Interviewer: Our starting design is a 70-residue minibinder against RsxG, an electron transport complex subunit from a Synergistales bacterium. How does it sit?

Target: MGYNLTVTPKGYGGLIEMVVGIDDEGKLIDIKILSHTETPGLGAKAADPAFSDQFEKKNVDRIVITKSAPTEENEVQAISGATITSSAVADGVNTALEYWSKNLKGEGNK

Starting binder: QNYSSKELEKEFKKLKKKTQKILAKKYAEGKDKKELEEAHEQFESFYLAFTSGKLNNKKFKEAKKLVKSL

The two are predicted to dock like this:
């Protein structure tokens, strides 16, 4: 069905430990924030569905953060006031997508 | 006072930790979320300068002024 890849991007408060779900075709399934030291009420919202659900079921090579409402499939809206945390999560996702592309692509089709 | 590069790194890390504590406290007290978001966004610009090696004493003094206004 796919892969669960653990990544630890550096956020505003410290390292963010997260899991990135990627299917056998390279589609981003979801993310899960495991731990962080981001600021309560600000970057800590990275674990809230309002932010994390935006990464679900994306067929993209790379995620970019936008402060505006997303207009493209590869865009994720930043947590208001916490652009660095938001960018760090996207960096973690992009690391996982790149790892899949370089190391795992084609294994699920066998 | 002007800090060396090494001193500036240490002092900025202290300021960042202090800022995070202040904003977390204000959030717990039910302060205006919009004002907290704006303050955090302003401090993020200093943090980006810090992580890119572009934080100097002038910018550090500006960051301290922002934190003092909280």
């Amino acid at each position: 069905m796919g892969y669960n890849l653990t990544v630890t991007p550096k956020g505003y408060g410290g390292l963010i430990e997260m899991v990135v779900g990627i299917d056998d075709e390279g589609k981003l399934i979801d993310i899960k924030i495991l731990s962080h030291t981001e600021t309560p009420g600000l970057g800590a919202k990275a674990a809230d569905p309002a932010f994390s659900d935006q990464f679900e079921k994306k067929n993209v090579d790379r995620i970019v953060i936008t402060k505006s409402a997303p207009t493209e499939e590869n865009e994720v809206q930043a947590i208001s006031g916490a652009t660095i945390t938001s960018s760090a999560v996207a960096d973690g996702v992009n690391t996982a997508l790149e790892y899949w592309s370089k190391n795992l692509k084609g294994e699920g089709n066998k | 006072q002007n800090y060396s590069s090494k001193e500036l790194e240490k002092e900025f890390k202290k300021l960042k930790k202090k800022t995070q504590k202040i904003l977390a406290k204000k959030y717990a007290e039910g302060k205006d979320k919009k004002e907290l978001e704006e303050a955090h966004e302003q401090f993020e610009s200093f943090y980006l300068a810090f992580t890119s090696g572009k934080l100097n004493n002038k910018k550090f003094k500006e960051a301290k002024k922002l934190v003092k206004s909280l």

Designer: Every structure and effect here is predicted, with no input from binding measurements. The binder's first helix, through Lys16, Gln20, Leu23, Ala24 and Tyr27, meets target Tyr12 and the stretch from Thr37 to Leu42. Its second helix, through Glu37, His40, Glu41, Phe43, Glu44, Tyr47 and Leu48, covers target Tyr12, Leu42 and Ser80 through Ile84, and reaches Lys67.

Interviewer: Each mutant alters the parent, the best binder so far. What does Glu41 to Phe do?

Designer: It is predicted to be deleterious. Glutamate forms a salt bridge with target Lys67, hydrogen-bonds to Thr83 and rests against Gly81. Phenylalanine only grazes them, probably because its ring cannot replace those polar interactions.

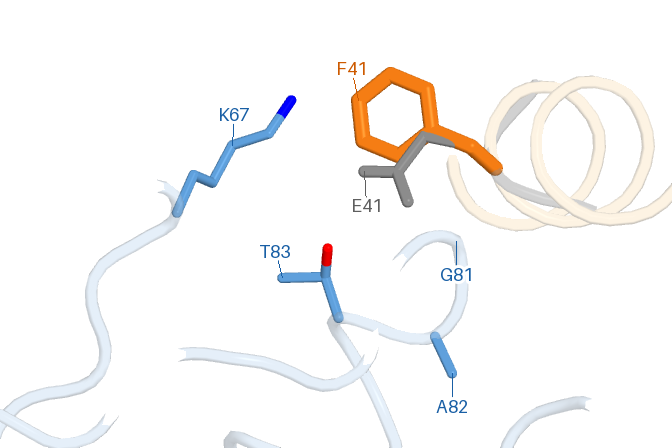
Glu41 to Phe near target Lys67, Gly81 and Thr83, with the old side chain gray, the new one orange and target residues blue. These views use one predicted model apiece and draw its polar contacts as dashes; the description keeps to bonds found in a majority of the models.

Interviewer: What about Glu37 to Met, Glu41 to Ser and Leu48 to Asp together?

Designer: That mutant is far inferior by the score, and cannot be placed reliably. In the parent, Glu37 hydrogen-bonds to target Ser80, Glu41 pairs with Lys67, and Leu48 lies against Ile84. Shortening or changing the polarity of these side chains could upset all three, but their effects are inseparable.

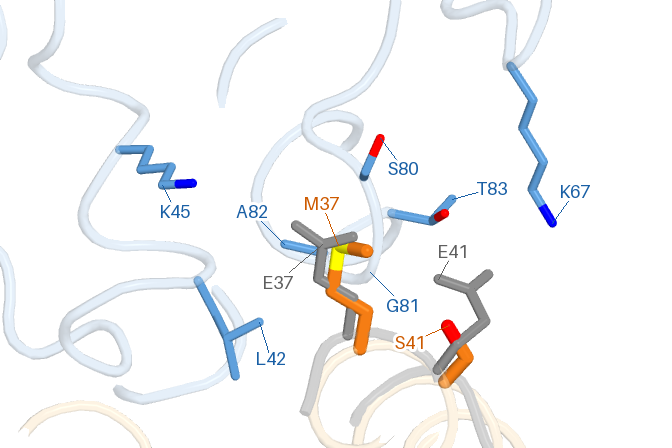
Glu37 to Met and Glu41 to Ser, with target Leu42, Lys67 and Ser80 through Thr83.

Interviewer: And Leu15 to Val with Glu44 to Gln?

Designer: The pair is predicted to be neutral, so the parent stays. Position 15 has no lasting target contact either way. Glu44 hydrogen-bonds to the backbone of target Thr83 and Ile84, while glutamine bonds to that of Gly81 and Ile84 and adds packing on Tyr12. The similarly sized amide seems an adequate substitute.

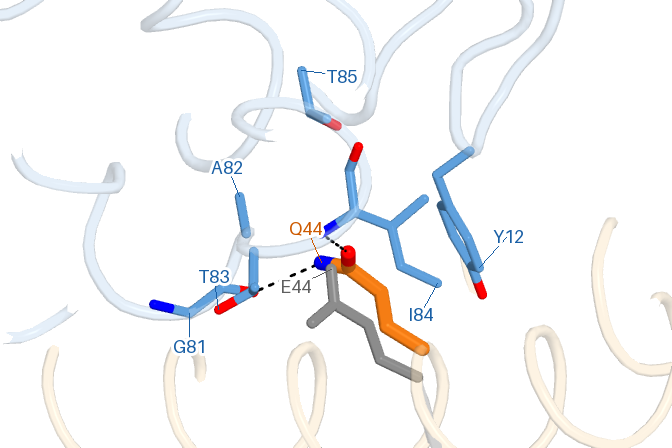
Glu44 to Gln beside target Tyr12 and Gly81 through Thr85.

Interviewer: How does Gln20 to Glu fare?

Designer: It is about level by the score and is not kept. Glutamine hydrogen-bonds to target Thr39 and the Thr37 backbone, whereas glutamate gives up both bonds and leans on Tyr12. Those bonds appear dispensable.

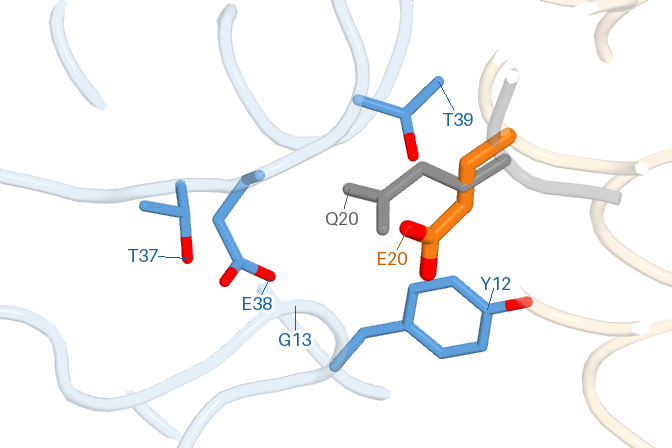
Gln20 to Glu near target Tyr12, Thr37 and Thr39.

Interviewer: What happens with His40 to Glu?

Designer: The mutant is inferior by the score. Both residues pack against target Tyr12 and Leu42, but glutamate trades histidine's hydrogen bond to the Gly81 backbone for one to Thr39. Binder Gln20 also loses its bond to the Thr37 backbone. A ring that can donate a hydrogen bond probably suits this partly hydrophobic spot better than a carboxylate.

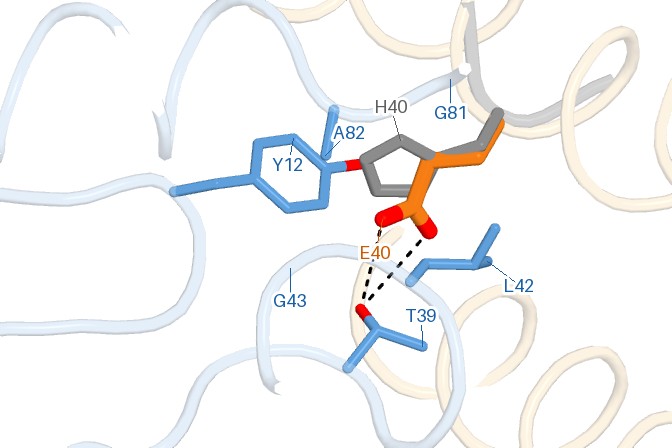
His40 to Glu among target Tyr12, Thr39, Leu42 and Gly81.

Interviewer: Take Glu37 to Ala, Glu44 to Ala and Leu48 to Glu.

Designer: These are predicted to be strongly deleterious, leaving no dependable binding arrangement. Alanine side chains cannot make the parent's hydrogen bonds to target Ser80 and the Thr83 and Ile84 backbone, and position 48 acquires a charge where it met hydrophobic Ile84. Any of these could contribute.

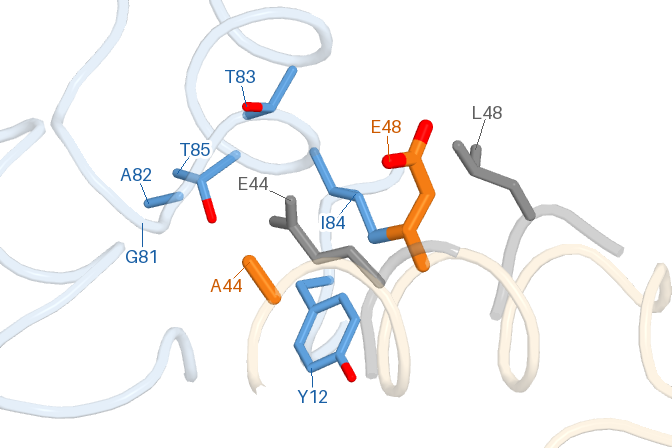
Glu44 to Ala and Leu48 to Glu by target Ala82 through Thr85.

Interviewer: What of Leu23 to Thr, Glu41 to Ile and Tyr47 to His?

Designer: By the score, the combination is inferior. Position 23 shifts from target Leu42 to Thr39, and His47 retains tyrosine's contacts with Tyr12 and Ile84. Ile41 touches only Gly81, losing the links to Lys67 and Thr83, and binder His40 drops its backbone bond. The loss at 41 echoes the phenylalanine mutant, though it is not isolated here.

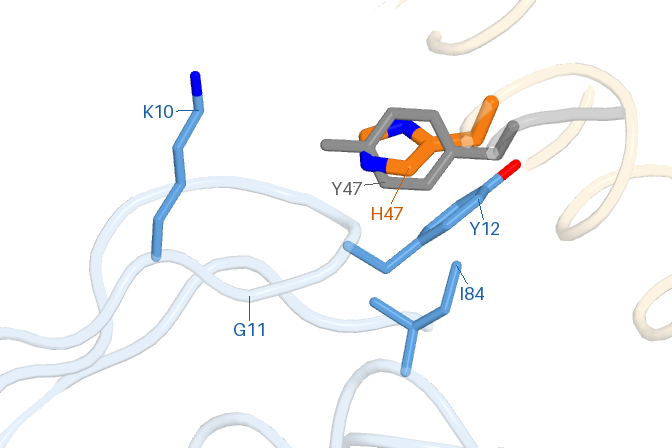
Tyr47 to His alongside target Tyr12 and Ile84.

Interviewer: Suppose we combine Thr19 to Ala with Glu44 to Gln.

Designer: The predicted effect is neutral, and the parent stands. Neither residue at 19 steadily touches the target. Gln44 preserves the backbone bonds to target Thr83 and Ile84, and binder His40 gains a bond to Thr39, without a net benefit.

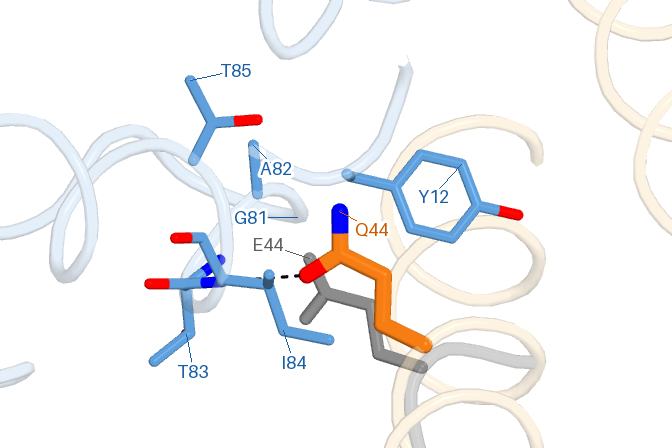
Glu44 to Gln with target Tyr12, Thr83 and Ile84.

Interviewer: And Tyr47 to Arg with Leu48 to Met?

Designer: They are far inferior by the score, and the binder's placement becomes uncertain. The original residues both cover target Ile84, with Tyr47 also against Tyr12. Flexible replacements, one charged, may fit that hydrophobic patch poorly.

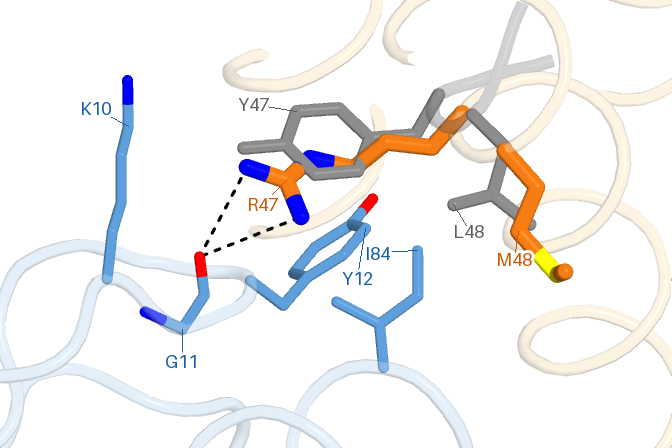
Tyr47 to Arg and Leu48 to Met near target Tyr12 and Ile84.

Interviewer: How about Lys16 to Tyr, Glu41 to Asn and Leu48 to Phe?

Designer: The set is predicted to be highly deleterious, with no trustworthy complex to inspect. It replaces the lysine that bonds to target Tyr12's backbone, removes the charge facing Lys67, and adds bulk where leucine met Ile84. No single mutation can be blamed.

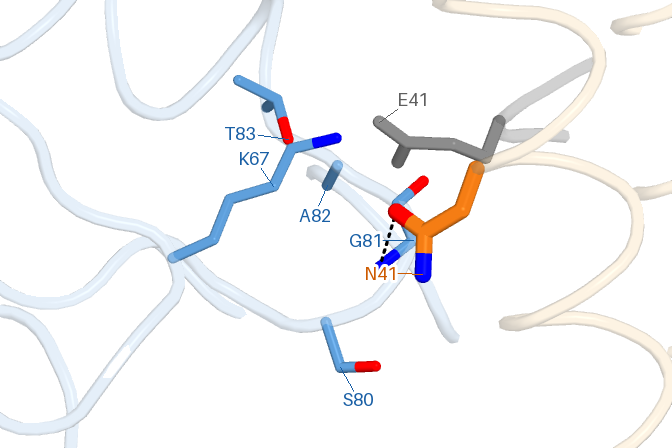
Glu41 to Asn by target Lys67 and Ser80 through Thr83.

Interviewer: What does Leu36 to Met bring?

Designer: It is predicted to be neutral and is left behind. Leucine only brushes target Leu42, while the longer methionine packs against Gly41 and Leu42. Binder Gln20 meanwhile loses contacts with target Thr37 and Thr39, which may offset that gain.

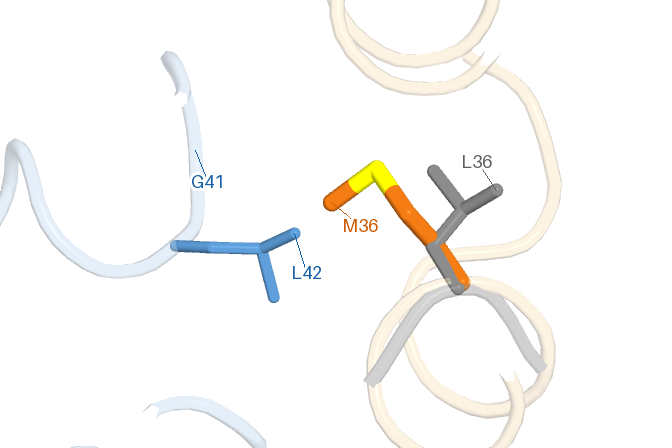
Leu36 to Met next to target Gly41 and Leu42.

Interviewer: Consider Gln20 to Met, Ile22 to Val and Glu44 to Gln.

Designer: This mutant is superior by the score and becomes the parent. Met20 replaces glutamine's hydrogen bonds with packing on target Tyr12 and Thr39, while position 22 stays off the interface. Gln44 bonds to the Gly81 and Ile84 backbone, and binder His40 and Glu41 gain bonds to target Thr39 and Gly81, respectively. Since earlier Gln44 mutants were neutral, methionine's hydrophobic contact is a plausible contributor, but the credit belongs to the trio.

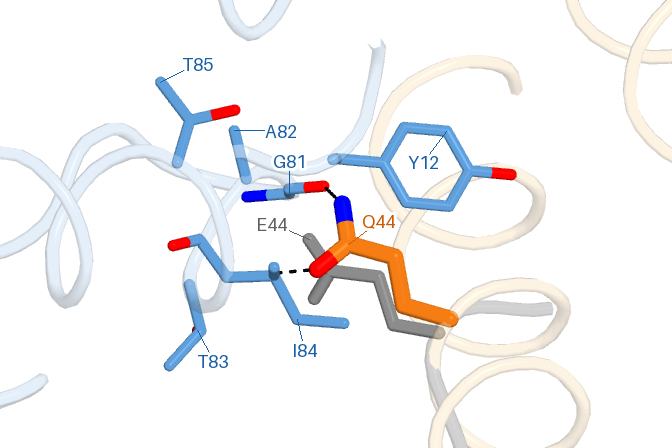
Glu44 to Gln against target Tyr12, Gly81, Ala82 and Ile84.

Interviewer: And Thr19 to Ala alone, on that parent?

Designer: It is predicted to be beneficial and is carried forward. Position 19 still has no steady target contact. Binder Tyr27 gains packing on target Leu42 as Leu23 and Glu37 lose it, and Glu41 settles against Thr83. Alanine favors helices, which may help, but the contacts offer no clear explanation, and the earlier mutant containing it was neutral.

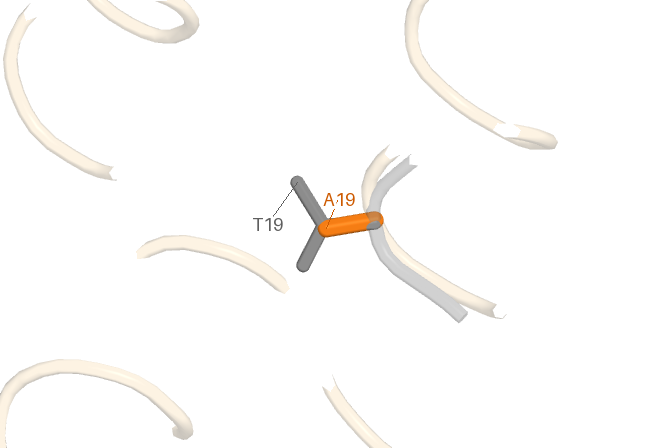
Thr19 to Ala, with no target residue near enough to show.

Interviewer: What follows from Glu41 to Arg?

Designer: The mutant is far inferior by the score. Glutamate pairs with target Lys67 and hydrogen-bonds to Thr83 and the backbone of Ala82 and Thr83. Arginine holds no stable contact, and the binder sits differently. A long, positive side chain probably fits badly at a site suited to a hydrogen-bond acceptor.

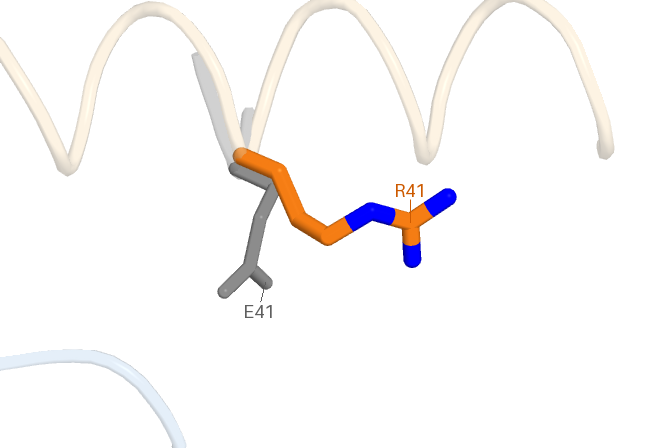
Glu41 to Arg, with the old binder overlaid on the new pose and no target residue close enough to draw.

Interviewer: What about Glu9 to Lys with Leu55 to Phe?

Designer: The pair is predicted to be beneficial, giving a new parent. Neither position, in the first helix and a loop respectively, steadily contacts the target before or after, so the cause is unclear. Binder Gln44 gains a hydrogen bond to target Thr85, while Glu41 loses its Lys67 salt bridge. This suggests that Glu41's hydrogen bonds matter more than that charge pair.

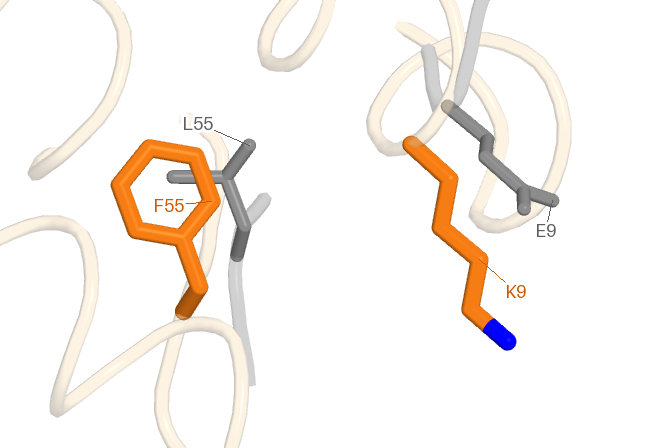
Glu9 to Lys and Leu55 to Phe, with no target residue within drawing range.

Interviewer: And His40 to Asn, Glu41 to Arg and Leu48 to Phe?

Designer: They are predicted to be severely deleterious, and no reliable pose emerges. They replace the ring against target Tyr12 and Leu42, the carboxylate at Thr83 and the leucine on Ile84. Arg41 was already very costly alone and may be enough to explain this.

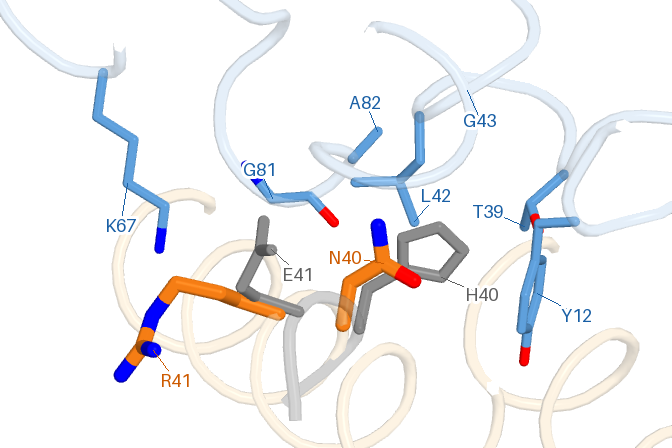
His40 to Asn and Glu41 to Arg, overlaid on the parent's pose near target Tyr12, Leu42, Lys67 and Gly81 through Thr83.

Interviewer: Which design comes out best overall?

Designer: The one carrying Glu9 to Lys, Thr19 to Ala, Gln20 to Met, Ile22 to Val, Glu44 to Gln and Leu55 to Phe. It is far superior to the start by the score, with a confidently predicted interface.

Final binder: QNYSSKELKKEFKKLKKKAMKVLAKKYAEGKDKKELEEAHEQFQSFYLAFTSGKFNNKKFKEAKKLVKSL

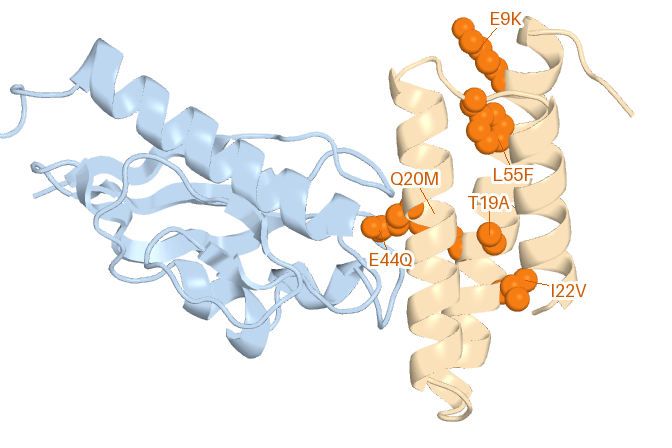
The final complex, with the target pale blue, the binder pale orange and side chains changed from the start as orange spheres.

Interviewer: So what does this target want from a binder?

Designer: The predictions favor polar side chains along target Gly81 through Thr85, flanked by hydrophobic packing. On the binder, that means histidine at 40, contacting Tyr12 and Leu42 and bonding to Gly81; glutamate at 41, bonding around Thr83; and glutamine or glutamate at 44, reaching the Ile84 backbone. The best design also covers target Tyr12 with Lys16, Met20 and Tyr47, and Ile84 with Leu48.

They disfavor hydrophobic or positive replacements at 41 and glutamate at 40. Leu48 is worth keeping, since every mutant changing it is far inferior by the score, although it never changes alone. Positions away from the interface can also improve the prediction, while extra contacts do not guarantee a gain.